The target was a DUF7660 family protein from Pelagicoccus sp. SDUM812003, possibly a single domain of it. Its site combined the N-terminal loop, an adjoining helical stretch rich in charged residues, and a largely hydrophobic patch formed by later helices. The binder was a 123-residue nanobody, numbered sequentially rather than by an antibody convention.

Target sequence: MTTEHIQSKDDLVAHLGMIRSDFEKNGSNWENESLPNYLEAFQAFLEATESYYKNRKENIDEVNTWRVIADCFSAARIYE

Starting nanobody: QVQLQESGGGLVQPGGSLRLSCAASGDDFDLYYMGWYRQAPGHQRELVAVKLAEDISRYTESVKGRFTISRDNARKMVYLQMNSLKPEDTAVYYCNAVRALAVLRRPEDYNYWGQGTQVTVSS

Backbone model:
């Protein structure tokens, strides 16, 4: 299991708290530390989400939107 | 890397209670979703409960109102309070830790399991 339990706005809010904590502890390990780089990576990953979920045997139309947004925030740290 | 050790399992009569504990070791405990799964003989491992945040928990339907998951980040502990136990709750219970920020990672790099503790509900 990964982010499959993210089903609501409150779940996403909590997930963002974890991302903030990760930056405080491990921000030097983020590939995309600057805001412009982070946003570019977020955009690129969001464009790729259909393929990402398909590779994991999932149909994006059946994946909760709050989960997709959470995965984008998480991926933007290191994507491309 | 996280290592997980469960305790608190045992034999209990129907209607009884048990409290499972899971001790975690490793860094960044607060960056993990912590959960409990169970597996009965001949069945697939199934989710029992997951703690998403201090005030956000999710439970499988068959245990709602009877089981409570909690965690203590300072002590790196996760608990499962099991009340009103039924024979169908008999299973090996596993503590699970999933790194919340695991997108684009392989499962062995973000998903950890304990060795399990047996819970048996029988007269």

All structures and binding outcomes here were computed estimates, and none was measured. Each mutant was built from the incumbent, the best design up to that point, and compared with it.

At the start, the binder's CDR1 lay along target residues Met18 to Lys25, with Tyr33 reaching His15. Framework Leu47 and CDR2 gathered around the target's His5, Asp10 and Asp11. CDR3 stretched from the target's Thr2 across to the patch around Tyr52 and Ile78.

If Tyr33Leu and Arg58Ser were made together, the prediction ran, binding would probably be compromised. In CDR1, Tyr33 had hydrogen-bonded to the target's His15 and packed against Met18, while Arg58 in CDR2 had formed a salt bridge with Asp11. Leucine has no hydroxyl, and serine is short and uncharged. The mutant could not be placed confidently on the target, and the paired test left the blame unassigned.

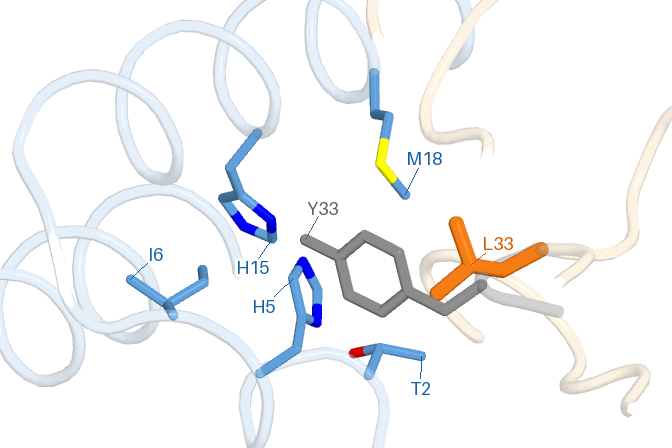
Tyr33Leu near target His15 and Met18, with the old side chain gray, the new one orange and target residues blue. Dashes in these pictures mark polar contacts in a single prediction; the text goes by what most predictions agree on, which may be fewer bonds.

Ser57Ala, compared with the incumbent, produced about equivalent predicted binding. Neither side chain at this CDR2 position touched the target consistently, so the hydroxyl seemed dispensable. Neighbouring Arg58 gained a hydrogen bond to the target's Gln7 without any clear benefit, and the starting design stayed.

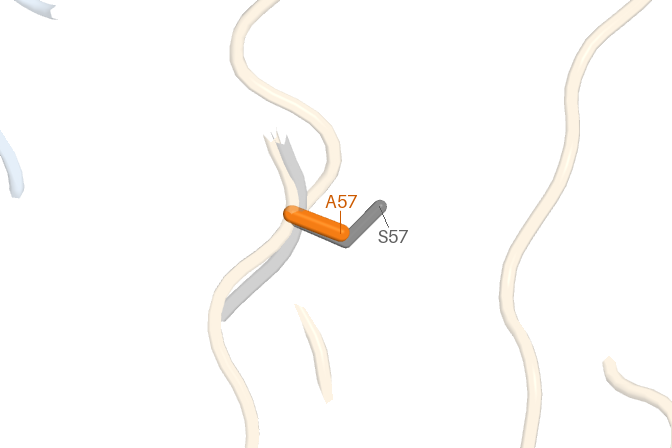
Ser57Ala, with no target residue close enough to be drawn.

The Val50Pro and Arg99Lys mutant was predicted to leave the binder better able to bind. Proline in CDR2 packed against the target's His5, as valine had. In CDR3, Lys99 gave up arginine's salt bridge with Asp22 and only grazed Thr2. Elsewhere, Tyr33 gained packing against the target's Thr2 and His15, and Arg58 hydrogen-bonded to the backbone of His5, which may have outweighed the lost bridge. Both substitutions entered the incumbent, their separate effects still unknown.

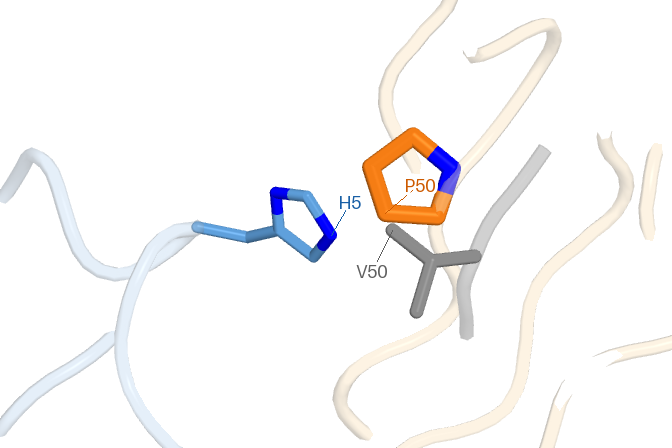
Val50Pro beside target His5.

In this binder, Ala102Met sharply reduced predicted binding. The CDR3 alanine had only brushed the target's Thr2, yet with methionine no reliable pose emerged. A residue with little contact can still need to be small, and the longer side chain may have crowded the target or the loop itself.

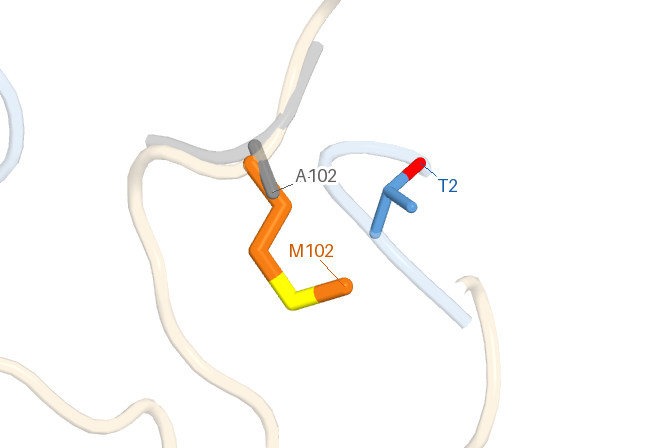
Ala102Met beside target Thr2.

Next came Lys99Asn, which tended to worsen predicted binding. Asparagine grazed the target's Thr2 just as lysine had, so direct contacts did not explain the difference. Tyr33, however, lost its packing against Thr2 and His15, suggesting that position 99 acted indirectly through nearby binder residues.

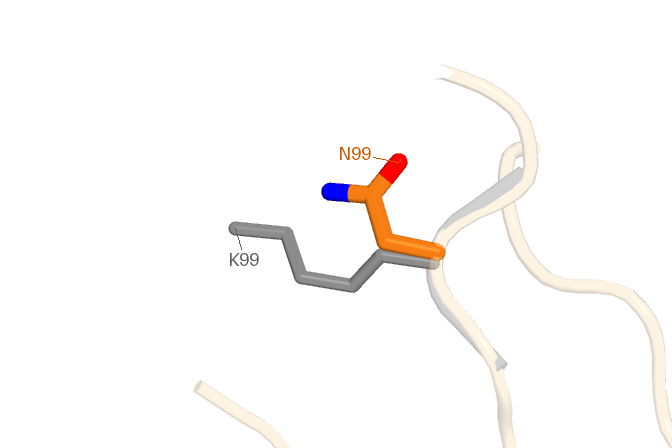
Lys99Asn, with no target residue within drawing range.

Leu101Tyr against the incumbent gave a large predicted advantage to the incumbent. This CDR3 leucine had nestled among the target's His15, Met18, Ile19, Asp22 and Arg77, with its backbone hydrogen-bonded to Arg77. The tyrosine mutant had no trustworthy pose. A space that suited a branched aliphatic side chain probably could not accept a longer, rigid ring with a polar tip.

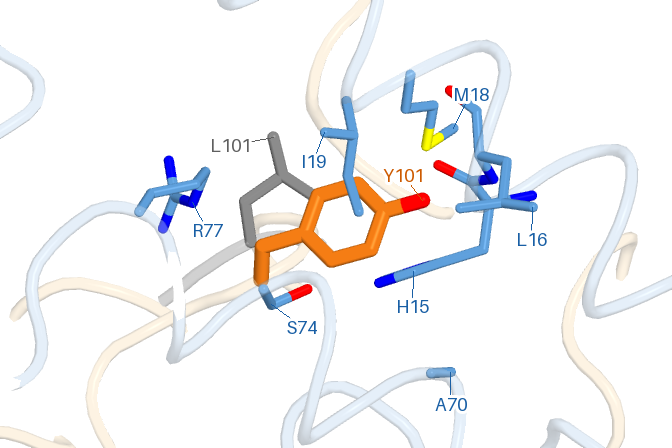
Leu101Tyr laid onto the earlier design's pose, among target His15, Met18, Ile19 and Arg77.

Had Leu104Pro been adopted, binding would probably have been severely compromised, according to the prediction. Leu104 in CDR3 had packed against the target's Tyr52, Ile78 and Tyr79, and the mutant no longer docked convincingly. Proline reaches less far, restricts the backbone and lacks an amide hydrogen, any of which could have disturbed the fit to this hydrophobic patch.

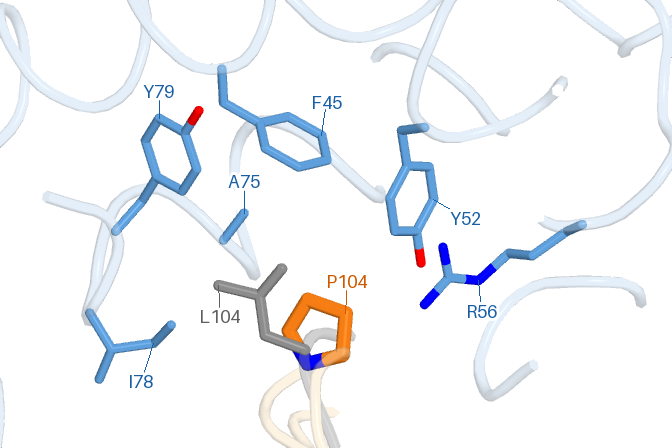
Leu104Pro near target Tyr52, Ile78 and Tyr79.

Asp28Trp produced looser predicted binding than the incumbent. The CDR1 aspartate had formed a salt bridge with the target's Lys25, whereas tryptophan merely packed against that residue. Contact with a large ring apparently did not repay the loss of a complementary charge.

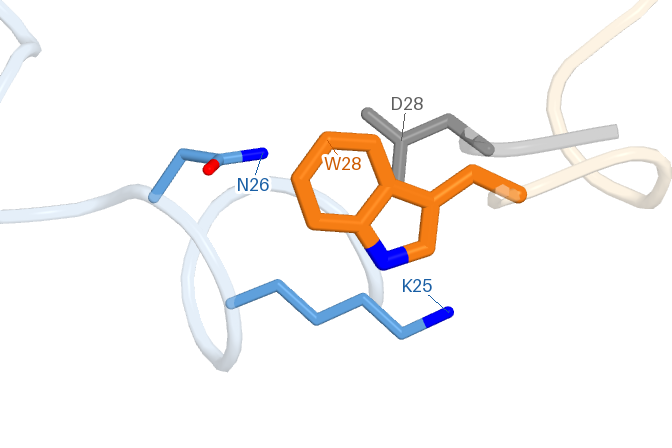
Asp28Trp beside target Lys25 and Asn26.

The mutant carrying Ile56Tyr and Lys99His was expected to be less able to bind. Ile56 in CDR2 had lightly touched the target's Asp10, Asp11 and Ala14, and tyrosine packed against them and hydrogen-bonded to Asp11. His99, though, made no consistent contact, and packing was lost between binder Tyr33 and target Thr2, Arg58 and Gln7, and Leu101 and His15. A local gain thus came with scattered losses, which could not be pinned on either substitution.

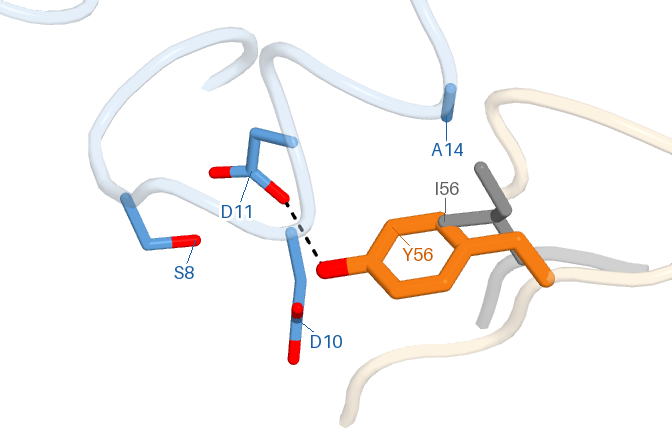
Ile56Tyr near target Asp10, Asp11 and Ala14, with the old binder laid onto the new pose.

Tyr33Arg greatly reduced modelled binding. In the incumbent, the tyrosine packed against the target's Thr2, His15 and Met18 and hydrogen-bonded to His15. Arginine can donate hydrogen bonds too, but this mutant found no dependable pose. Together with the earlier leucine mutant, this suggested that the position needed a neutral aromatic ring with a polar tip.

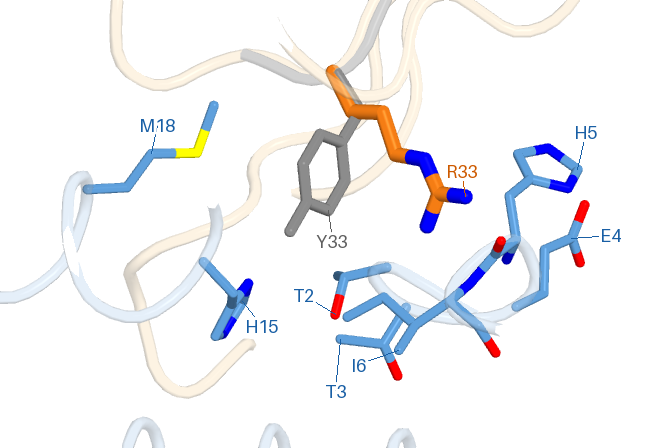
Tyr33Arg laid onto the earlier design's pose, near target Thr2, His15 and Met18.

Then came Ile56Asn, which worsened predicted binding by a wide margin. Isoleucine had only skimmed the target's Asp10, Asp11 and Ala14, yet the asparagine mutant could not be positioned with confidence. Such light contacts did not account for so large an effect. The hydrophobic side chain may have helped to shape CDR2.

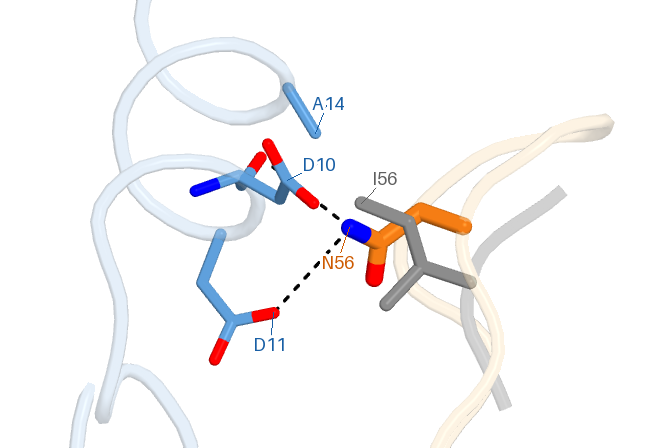
Ile56Asn near target Asp10, Asp11 and Ala14.

Pro50Val against the incumbent gave the predicted advantage to the mutant. Both residues packed against the target's His5, and Tyr33 actually lost its packing against Thr2, so the contacts offered no explanation. Valine may simply have suited the β-strand backbone better. This reversion became the incumbent and differed from the start only by Arg99Lys, showing that lysine had supplied the earlier gain.

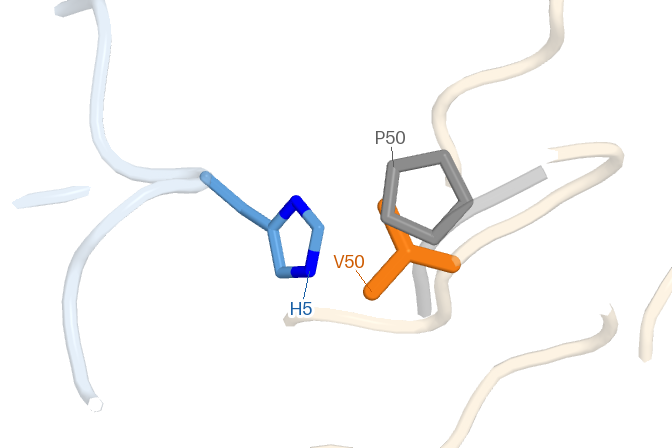
Pro50Val beside target His5.

If Arg58Tyr were introduced, the calculation indicated, binding would probably be badly compromised. Arg58 had hydrogen-bonded to the backbone of the target's His5, packed against Gln7 and formed a salt bridge with Asp11. With tyrosine, the pose became unreliable. A neutral, rigid ring presumably could not replace a flexible, positively charged side chain that reached both loop and helix.

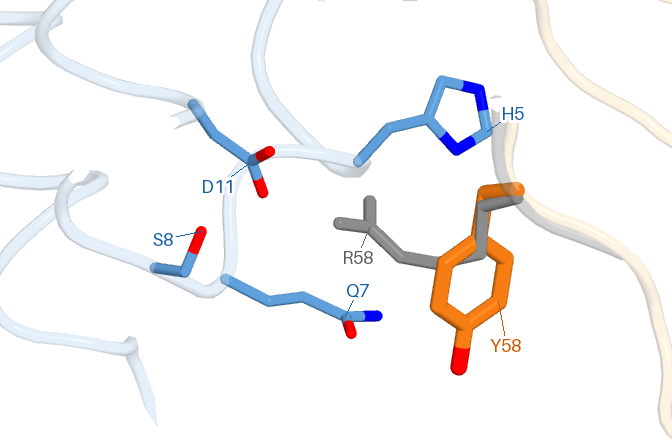
Arg58Tyr laid onto the earlier design's pose, near target His5, Gln7 and Asp11.

Tyr32Phe with Val50Gln, compared with the incumbent, produced far looser predicted binding. Tyr32 in CDR1 had just touched the target's Met18, Val50 had packed against His5, and the mutant gave no credible pose. A longer, polar glutamine might have fitted poorly beside His5, but the missing tyrosine hydroxyl could also have mattered.

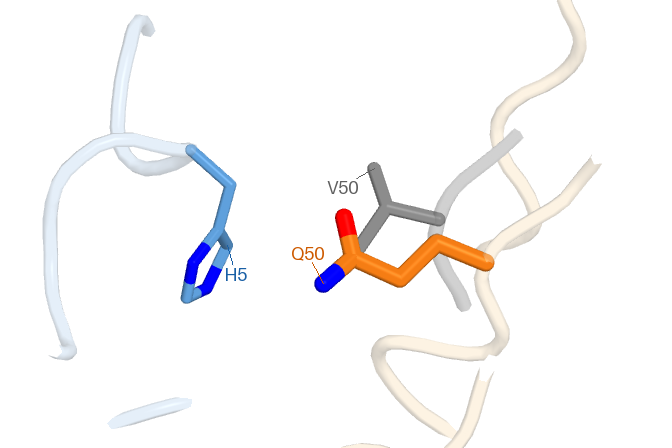
Val50Gln beside target His5.

The Leu104Ile mutant was predicted to be much less able to bind. Leucine had packed against the target's Tyr52 and Ile78, while isoleucine kept Tyr52 and exchanged Ile78 for Tyr79. Farther away, binder Tyr33 lost its packing against His15, and Arg58 against Gln7. Isoleucine is similarly hydrophobic but branches closer to the backbone, so this result, like the proline one, pointed to a need for leucine's particular shape.

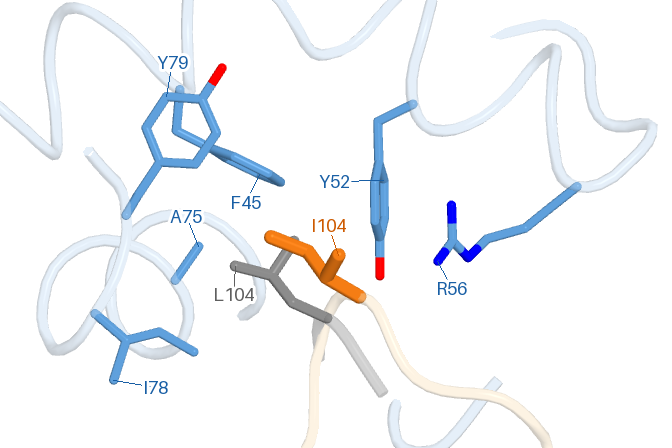
Leu104Ile near target Tyr52, Ile78 and Tyr79.

In this binder, Arg58Pro with Lys99His strongly reduced predicted binding. Pro58 retained none of arginine's contacts with the target's His5, Gln7 and Asp11, while His99 grazed Thr2 as lysine had. Binder Leu104 gained packing against Phe45, but Tyr33 lost its packing against His15, and Tyr110 against Met1. Removing Arg58 was a plausible cause, given the tyrosine result, although histidine may have contributed.

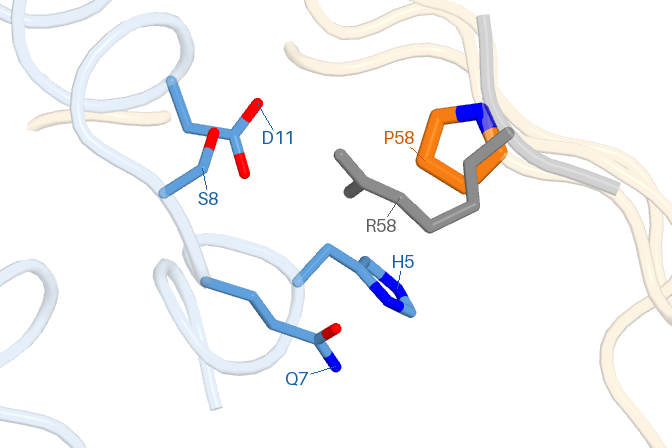
Arg58Pro near target His5, Gln7 and Asp11.

Then came Arg105Ala, which tended to improve predicted binding. Both side chains at this CDR3 position made only glancing contact with the target's Arg56, so removing a positive charge may have eased repulsion. The backbone of binder Ala100 gained a hydrogen bond to Thr2, and Tyr110 gained one to the backbone of Met1, although Val103 lost its packing against Tyr52. The substitution was kept.

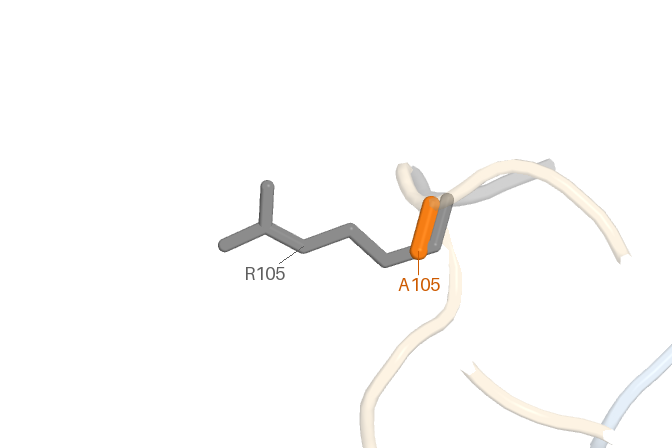
Arg105Ala, with no target residue near enough to be shown.

That mutant was the overall best. It differed from the start only by Arg99Lys and Arg105Ala, had a confidently modelled interface, and was predicted to bind far better.

Final nanobody: QVQLQESGGGLVQPGGSLRLSCAASGDDFDLYYMGWYRQAPGHQRELVAVKLAEDISRYTESVKGRFTISRDNARKMVYLQMNSLKPEDTAVYYCNAVKALAVLARPEDYNYWGQGTQVTVSS

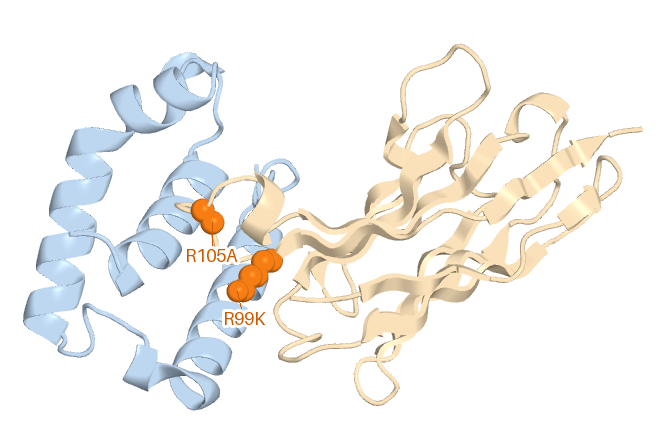
The final complex, with the target pale blue, the binder pale orange and the side chains that differ from the start as orange spheres.

For this target, the predictions favored leucines at binder positions 101 and 104, the first between the target's Ile19 and Arg77 and their neighbours, the second against Tyr52, Ala75, Ile78 and Tyr79. They also favored Tyr33 against His15 and Met18, Arg58 linking the His5 backbone to Asp11, and an acidic residue at 28 facing Lys25. Valine was preferred at 50 beside His5, and isoleucine at 56 beside Asp10. Binder Asp30 paired with Lys25 as well, and Val103 packed against Asp71, Ser74 and Ala75, but neither was varied.

At positions with little direct contact, the predictions favored lysine at 99 and alanine at 102 and 105, while 57 tolerated serine or alanine. They argued against added bulk at 101 or 102, proline at 50 or 104, isoleucine at 104, asparagine at 56 or 99, a positive charge at 33 or near the target's Arg56, and giving up the charges at 28 and 58.